Client: The target is a DUF4143 domain-containing protein from Taylorella equigenitalis.

Target sequence: MYEYLNAQKGAFIIYRCKRFNLKGKEILKTLEKFYLADMSLLYSMLGFRPTYISGVLENIVYLELRRRGYDVFVGKLNSMDIDFICTQNNKRLYIQVAYKLETQDTVELEFKPLLAIKDNYPKFVITMDETNLGNHDGIEHINIVDFLLTKQNQMNH

Starting minibinder: GDDDDDDDDDDDEEEKKQQRPLLKLQIIIMIRNTLELVDDDDPEQKKLKKKYLKKLKKLAKSKDPEISIDELNSLHSEFLAKLAALN

Backbone model:
Amino acid sequence: MYEYLNAQKGAFIIYRCKRFNLKGKEILKTLEKFYLADMSLLYSMLGFRPTYISGVLENIVYLELRRRGYDVFVGKLNSMDIDFICTQNNKRLYIQVAYKLETQDTVELEFKPLLAIKDNYPKFVITMDETNLGNHDGIEHINIVDFLLTKQNQMNH
Amino acid sequence: GDDDDDDDDDDDEEEKKQQRPLLKLQIIIMIRNTLELVDDDDPEQKKLKKKYLKKLKKLAKSKDPEISIDELNSLHSEFLAKLAALN
């Protein structure tokens, strides 16, 4: 289905997000992710099934990170996955994306990989939660709308 | 057997509940992208962008998704009209 649509339309742009192993400091060739460049197409594909909401949120965050000029990778640290590792001008950030942090299991799932990273680069959990959960052990929770609409000024350094 | 399971109503309502926040996000991104099209070298357009970004942030934080979407669409149209008046 997907390849058939892409071949017929010729305008279906997909970004490949390479995987980076933090411990080995190397780009991996397996378990890469693919993101749609066109949010209108993404929404037209997702409009009917709530099971897609986490994937939609990841795609939104991916595209915003690219818009800000980051090189973006999916991260691996030992047996754990990190949704995004972003690099720009010798700066780095780490990001986990979730729909909502409604249970302790979900909070632990999203925070644990970031807590395992041994550097002081900024670490964020981005969610749809409307209540700001603040900073937890050096990891900042951000509502996705706040993420989308802030930091234009910081991008100009 | 108990037959008090109401899955039919909950399925439709849950799908609508998930679609509205995603639609709101799409509209927010569209407006933000439109704001970035101003000529930052034109002081009046830069001032207009700054004003409408502040308005966008306020409306994006509104708690009622139905009202937020309508107000966001109105904000977008208003910005485009004011931008056109500067050109």
């Amino acid at each position: 289905m997907y390849e058939y649509l892409n071949a017929q339309k010729g305008a279906f742009i997909i970004y490949r997000c390479k995987r980076f192993n933090l411990k080995g400091k190397e780009i991996l060739k397996t378990l890469e992710k693919f993101y749609l460049a066109d949010m209108s197409l993404l929404y037209s594909m997702l409009g009917f099934r709530p099971t897609y909401i986490s994937g939609v949120l990841e795609n939104i965050v991916y595209l915003e990170l690219r818009r800000r000029g980051y090189d973006v990778f999916v991260g691996k640290l030992n047996s754990m996955d990190i949704d995004f590792i972003c690099t720009q001008n010798n700066k780095r950030l780490y990001i986990q994306v979730a729909y909502k942090l409604e249970t302790q299991d979900t909070v632990e799932l999203e925070f644990k990989p970031l807590l395992a990273i041994k550097d002081n680069y900024p670490k964020f959990v981005i969610t749809m939660d409307e209540t700001n959960l603040g900073n937890h052990d050096g990891i900042e929770h951000i509502n996705i709308v706040d993420f989308l609409l802030t930091k234009q000024n910081q991008m100009n350094h | 057997g108990d037959d008090d399971d109401d899955d039919d109503d909950d399925d439709d309502e849950e799908e609508k509940k998930q679609q509205r926040p995603l639609l709101k996000l799409q509209i927010i991104i569209m407006i933000r992208n439109t704001l970035e099209l101003v000529d930052d070298d034109d002081p009046e357009q830069k001032k207009l962008k700054k004003k409408y970004l502040k308005k966008l942030k306020k409306l994006a934080k509104s708690k009622d998704p139905e009202i937020s979407i309508d107000e966001l669409n109105s904000l977008h149209s208003e910005f485009l009209a004011k931008l056109a008046a500067l050109n």

Consultant: Every structure and outcome here is a model's prediction rather than a measurement.

Client: Q18->F, R32->D, L56->I and A60->V in the binder: good idea or bad idea?

Consultant: Bad idea; predicted binding drops. In helix 1, R32 pairs with target E64 and hydrogen-bonds to the target's L148 backbone. D32 gives up both and faces E64 with a like charge, though it pairs with target R67 and K151. F18 and V60 add hydrophobic contact, I56 slips from target L149, and the pose shifts. No single change can take the blame.

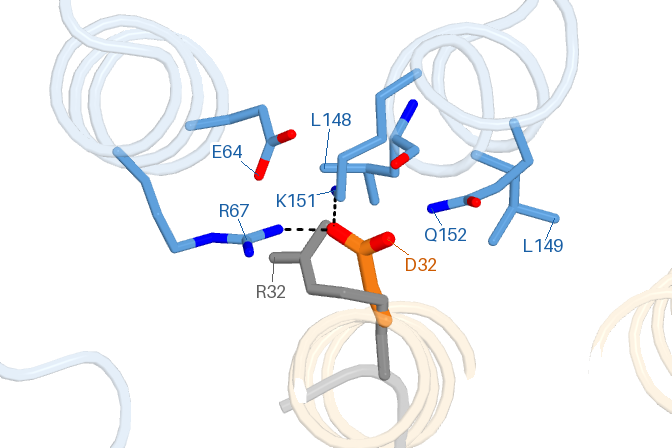
R32->D near target E64, R67 and K151, with the old side chain gray, the new one orange and target residues blue. Each close-up shows one of several predicted models, with close polar atoms joined by dashes; the description keeps to bonds found in a majority of the models.

Client: Suppose I introduce Q19->R, L22->I, L35->I and K57->E. What happens?

Consultant: Predicted binding stays put. R19 trades a hydrogen bond to the target's G47 backbone for contact with target F48, and I22 keeps a hydrophobic seat against target Y43 and I53. Position 35 stays off the interface, while E57 brings a like charge near target D146. Gains and losses may cancel.

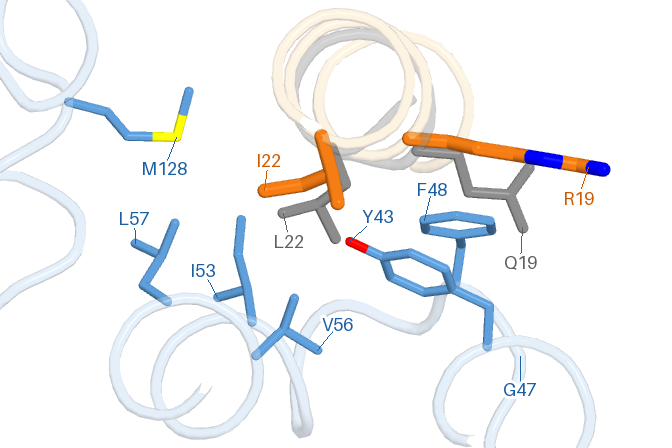
L22->I and Q19->R near target Y43, G47, F48 and I53.

Client: Is Q26->D an upgrade over the working design?

Consultant: No, it's a sideways move in the predictions. Both side chains rest against target Y43, so that contact seems to tolerate a shorter, charged residue.

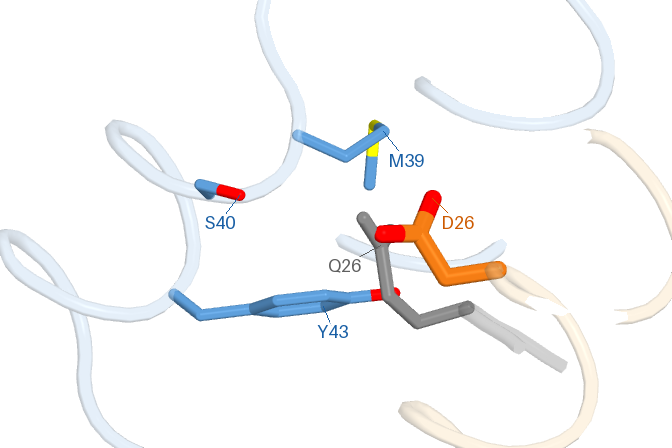
Q26->D beside target M39, S40 and Y43.

Client: Is L25->V good or bad for binding?

Consultant: Neither, really. Modelled binding holds steady. L25 sits in a hydrophobic patch formed by target I60, M128 and I144. The shorter valine only grazes this area, but keeps it nonpolar, which may be enough.

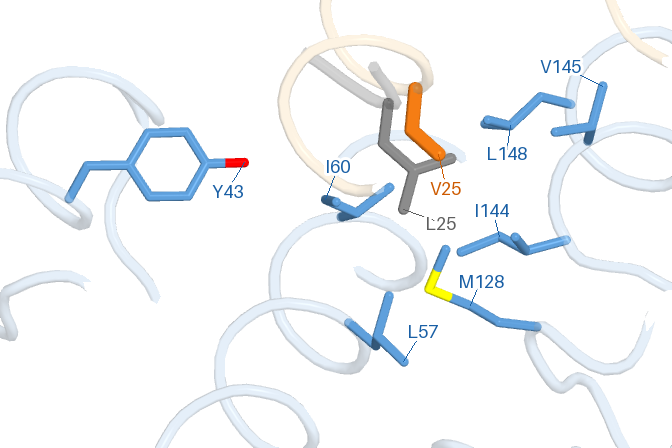
L25->V among target I60, M128, I144 and L148.

Client: What happens with A60->L?

Consultant: Binding is predicted to decrease. In helix 2, A60 just brushes target V145 and L149. Leucine makes firmer contact with V145, but binder K57 leaves target L149 and binder K61 loses its salt bridge to target D146. The extra bulk may push this helix away.

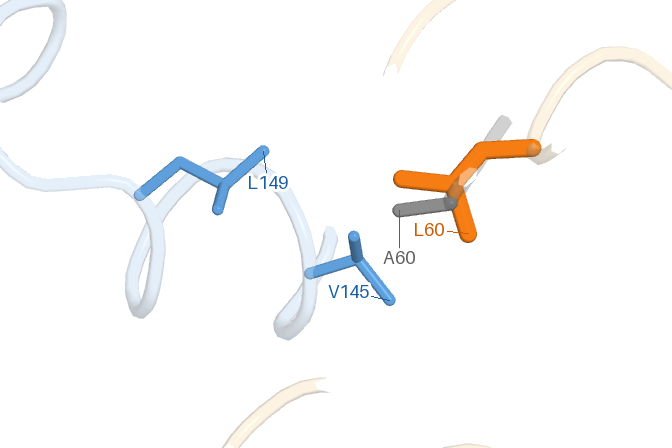
A60->L next to target V145 and L149.

Client: Does L25->K improve on the working design?

Consultant: No, it's a large predicted downgrade. The mutant has no reliable pose, so its contacts can't be read. Lysine would put a charge into the patch around target I60, M128 and I144, and shedding its water there is probably too costly.

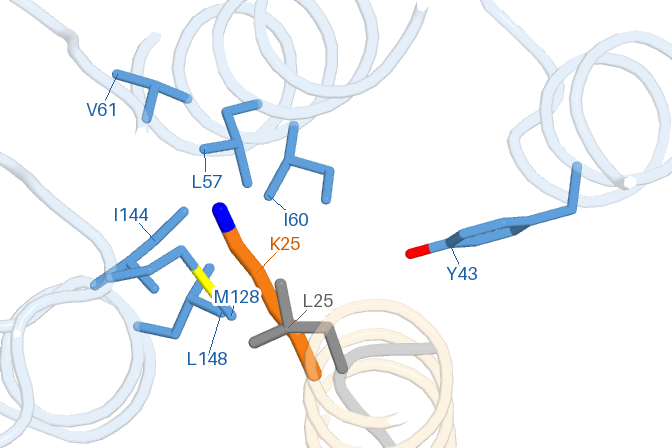
L25->K laid onto the earlier design's pose, among target I60, M128 and I144.

Client: Q26->E: good idea or bad?

Consultant: Neither; computed binding holds steady. Glutamate keeps glutamine's contact with target Y43 and adds a hydrogen bond to it. That bond may merely replace one to water.

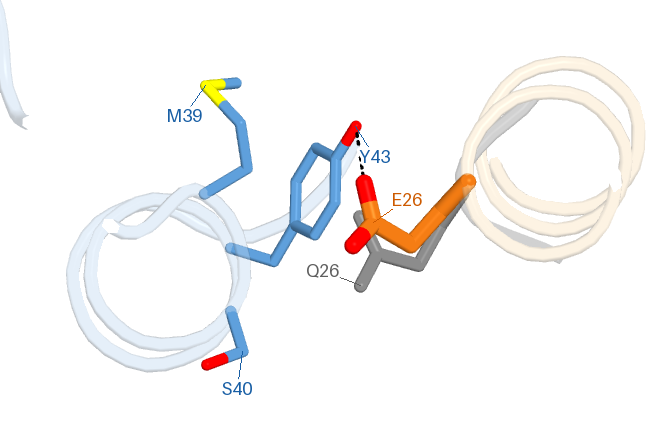
Q26->E beside target M39, S40 and Y43.

Client: If I introduce Q19->E, what does binding do?

Consultant: It's expected to stay put. The hydrogen bond to the target's G47 backbone goes, and glutamate only skims target F48. That bond appears dispensable.

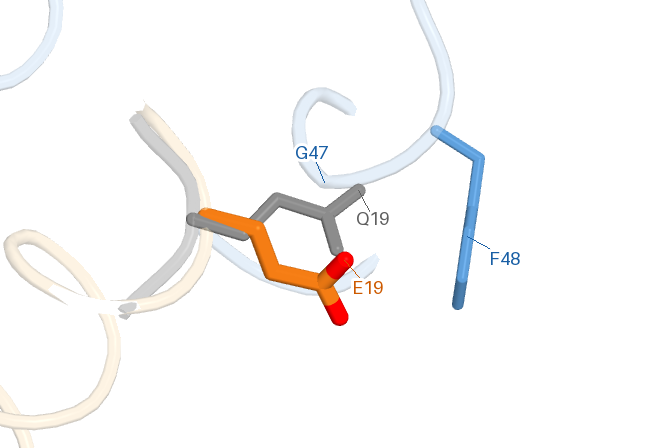
Q19->E near target G47 and F48.

Client: Is P21->I an upgrade?

Consultant: Yes, it's a predicted upgrade, and this mutant becomes the working design. Proline hardly reaches target M128, whereas isoleucine settles against it. Isoleucine also restores the backbone NH that proline lacks, which may steady helix 1. The pose shifts, bringing binder Q18 onto target I53 and binder K63 into a salt bridge with target E130, though binder K17 now approaches the like-charged target K100.

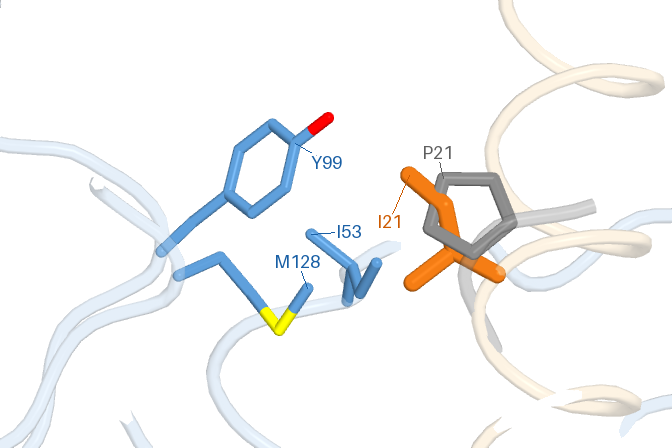
P21->I near target I53, Y99 and M128.

Client: Are E14->Y, I21->V, L25->V and E36->R together a good idea?

Consultant: A bad one; predicted binding drops sharply. V21 nearly loses target M128, V25 loses target I60, and R36 puts a positive charge beside target R67, although Y14 gains target P50. L25->V was tolerated alone earlier, so shrinking both neighbors may hollow out the interface, but the charge repulsion could matter too.

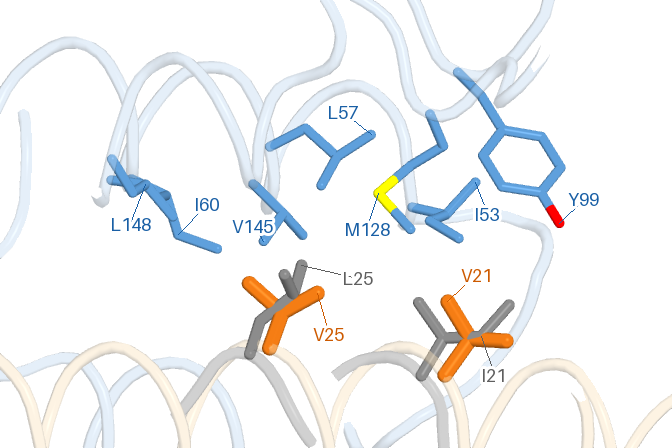
L25->V and I21->V near target I60, Y99 and M128.

Client: Say I introduce Q26->Y. What happens to binding?

Consultant: It stays put in the model. In the working design, Q26 only brushes target S40, while the larger tyrosine lies against target M39 and S40. Binder L22 meanwhile trades target Y43 for L46. The K63 salt bridge to target E130 also goes, with no net cost.

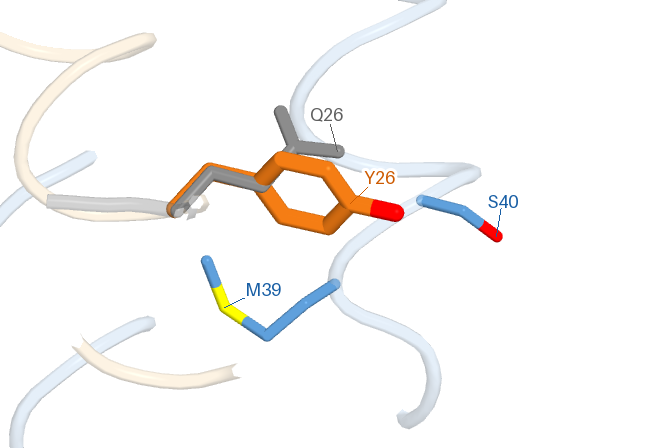
Q26->Y beside target M39 and S40.

Client: Does D70->A beat the working design?

Consultant: No, the prediction is a sideways move. This helix 3 position has no lasting contact with the target as either residue, so removing its charge probably matters little.

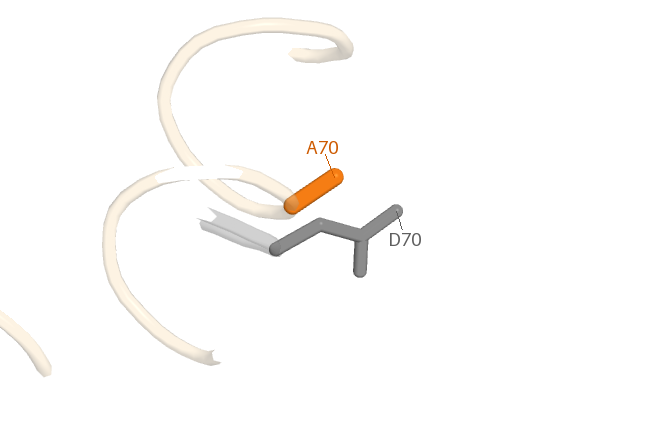
D70->A, with no target residue close enough to be drawn.

Client: E15->W, I21->F, R32->F and K57->Y: good or bad?

Consultant: Bad; modelled binding falls steeply. W15 reaches target P50, F21 stays on target M128, and Y57 hydrogen-bonds to target D146. But F32 can make neither arginine's salt bridge to target E64 nor its bond to the target's L148 backbone, and binder I28 comes off target V145 and L149. Both mutants that replace R32 fare worse, which suggests it is an anchor, though neither isolates it.

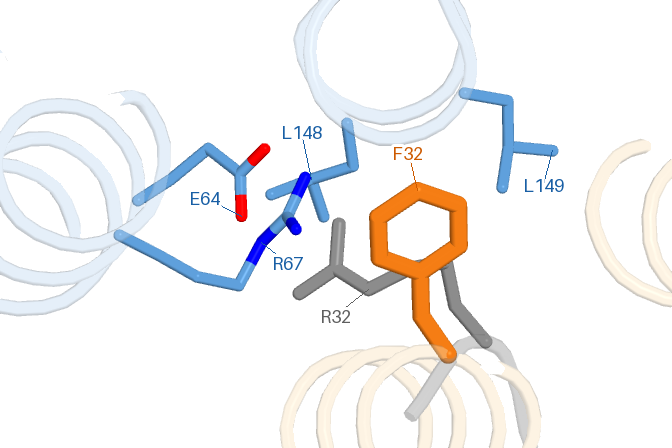
R32->F near target E64, R67, L148 and L149.

Client: What happens if I introduce E15->R, L22->I, L53->W and N87->Q?

Consultant: Predicted binding increases, and these changes all join the working design. I22 keeps target I53 and V56 while exchanging Y43 for L46, and binder I21 gains target Y99. W53 in helix 2 offers a broader surface to target L149 than leucine does. R15 just grazes target R49, and position 87 stays clear of the target. A closer hydrophobic fit is plausible, but the credit belongs to the set, especially as L22->I also appears in an earlier neutral mutant.

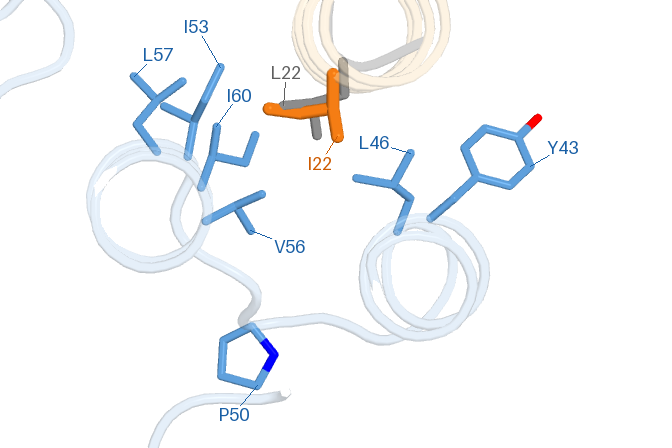
L22->I among target Y43, L46, I53 and V56.

Client: Is R15->I a step up?

Consultant: No, it's a predicted step sideways. Isoleucine nestles against target R49 and P50, where arginine makes only a glancing contact, but binder I29 loses target M39. Extra contact at this edge seems to buy little.

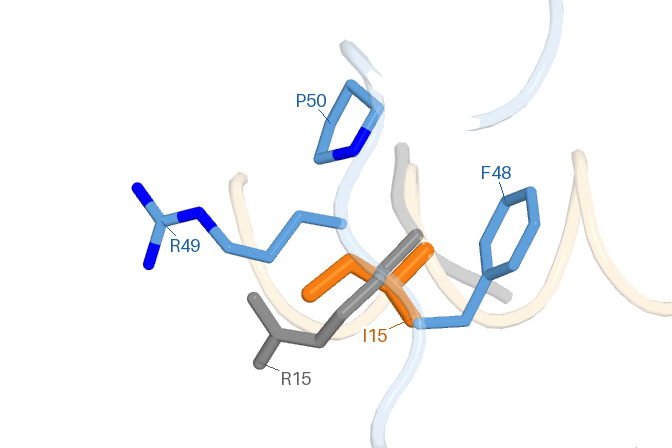
R15->I near target F48, R49 and P50.

Client: Is D7->L a good idea or a bad one?

Consultant: Neither; expected binding holds steady. Position 7 lies in the acidic start of helix 1, and neither residue engages the target, so leucine has no partner for its hydrophobic surface.

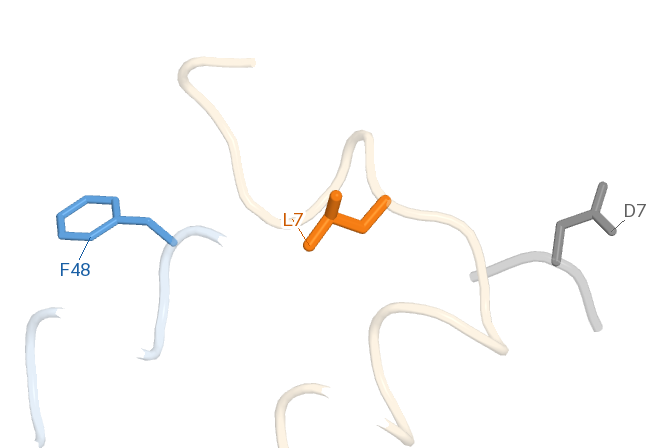
D7->L near target F48, with the old binder laid onto the new pose.

Client: Suppose I introduce K17->I, Q19->I, K61->Y and K63->N. How does binding respond?

Consultant: It's predicted to decrease. I17 removes the like charge near target K100, and N63, like lysine, only skims target E130. I19 swaps a hydrogen bond to the target's L46 backbone for contact with target F48 and P50. Y61 meets target V145 but replaces the salt bridge to target D146 with a hydrogen bond. Binder I22 and I29 also lose target L46 and M39, respectively. The lost salt bridge and packing may explain it, but the changes can't be separated.

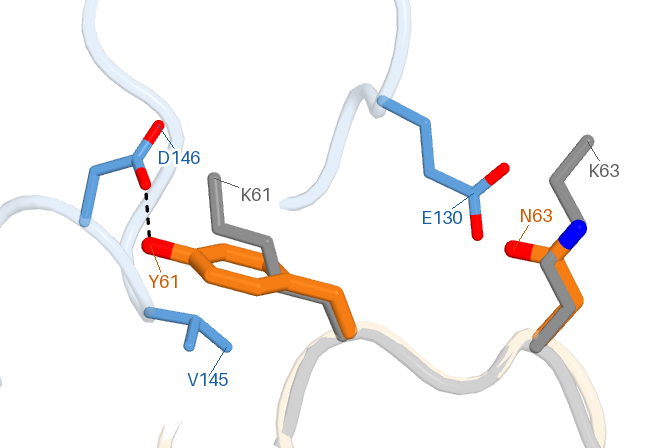
K61->Y and K63->N near target E130, V145 and D146.

Client: Is Q19->R alone an upgrade over the working design?

Consultant: No, it's computed to be a sideways move. Arginine gives up the bond to the target's L46 backbone and lightly brushes that region, while binder E14 gains a hydrogen bond to target Y99. Position 19 again looks tolerant.

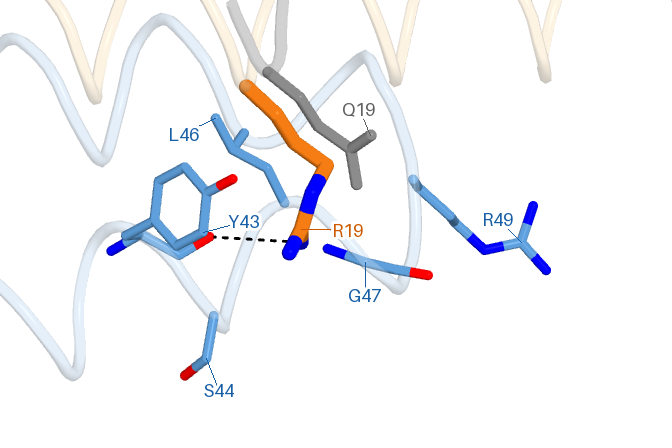
Q19->R near target Y43, L46 and G47.

Client: Which design comes out best?

Consultant: The one carrying P21->I, E15->R, L22->I, L53->W and N87->Q, which is predicted to bind far better than the start.

Final sequence: GDDDDDDDDDDDEERKKQQRIILKLQIIIMIRNTLELVDDDDPEQKKLKKKYWKKLKKLAKSKDPEISIDELNSLHSEFLAKLAALQ

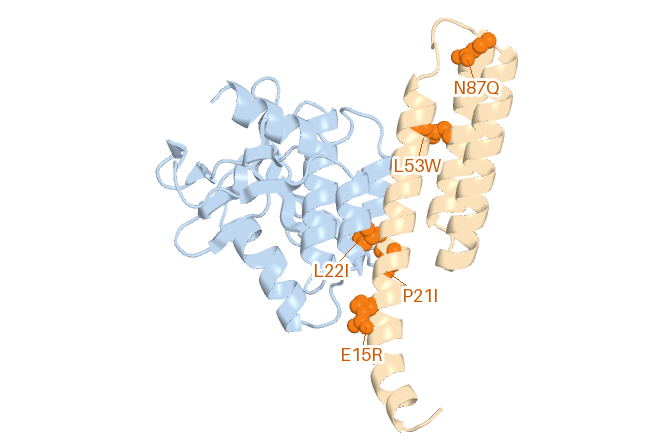
The whole final complex, with the target pale blue, the binder pale orange and side chains that differ from the start as orange spheres.

Client: So what does this target want from a binder?

Consultant: The predictions favor a hydrophobic stripe along helix 1. Binder I21 meets target Y99 and M128, I22 meets target L46, I53 and V56, and L25 meets target I60 and I144. Binder I28 and I29 extend the stripe to target V145, L149, M39 and L148, while W53 and L56 cover target L149 from helix 2. The clearest single gain is isoleucine in place of proline at 21.

Around that stripe, the predictions favor keeping R32 for target E64 and the L148 backbone, and K61 for target D146, though that evidence is indirect. Binder positions 7, 15, 19, 26 and 70 accept the single changes tried without benefit. They argue against lysine at 25, bulk at 60 and, less certainly, shrinking 21 and 25 together or placing a positive charge at 36 beside target R67.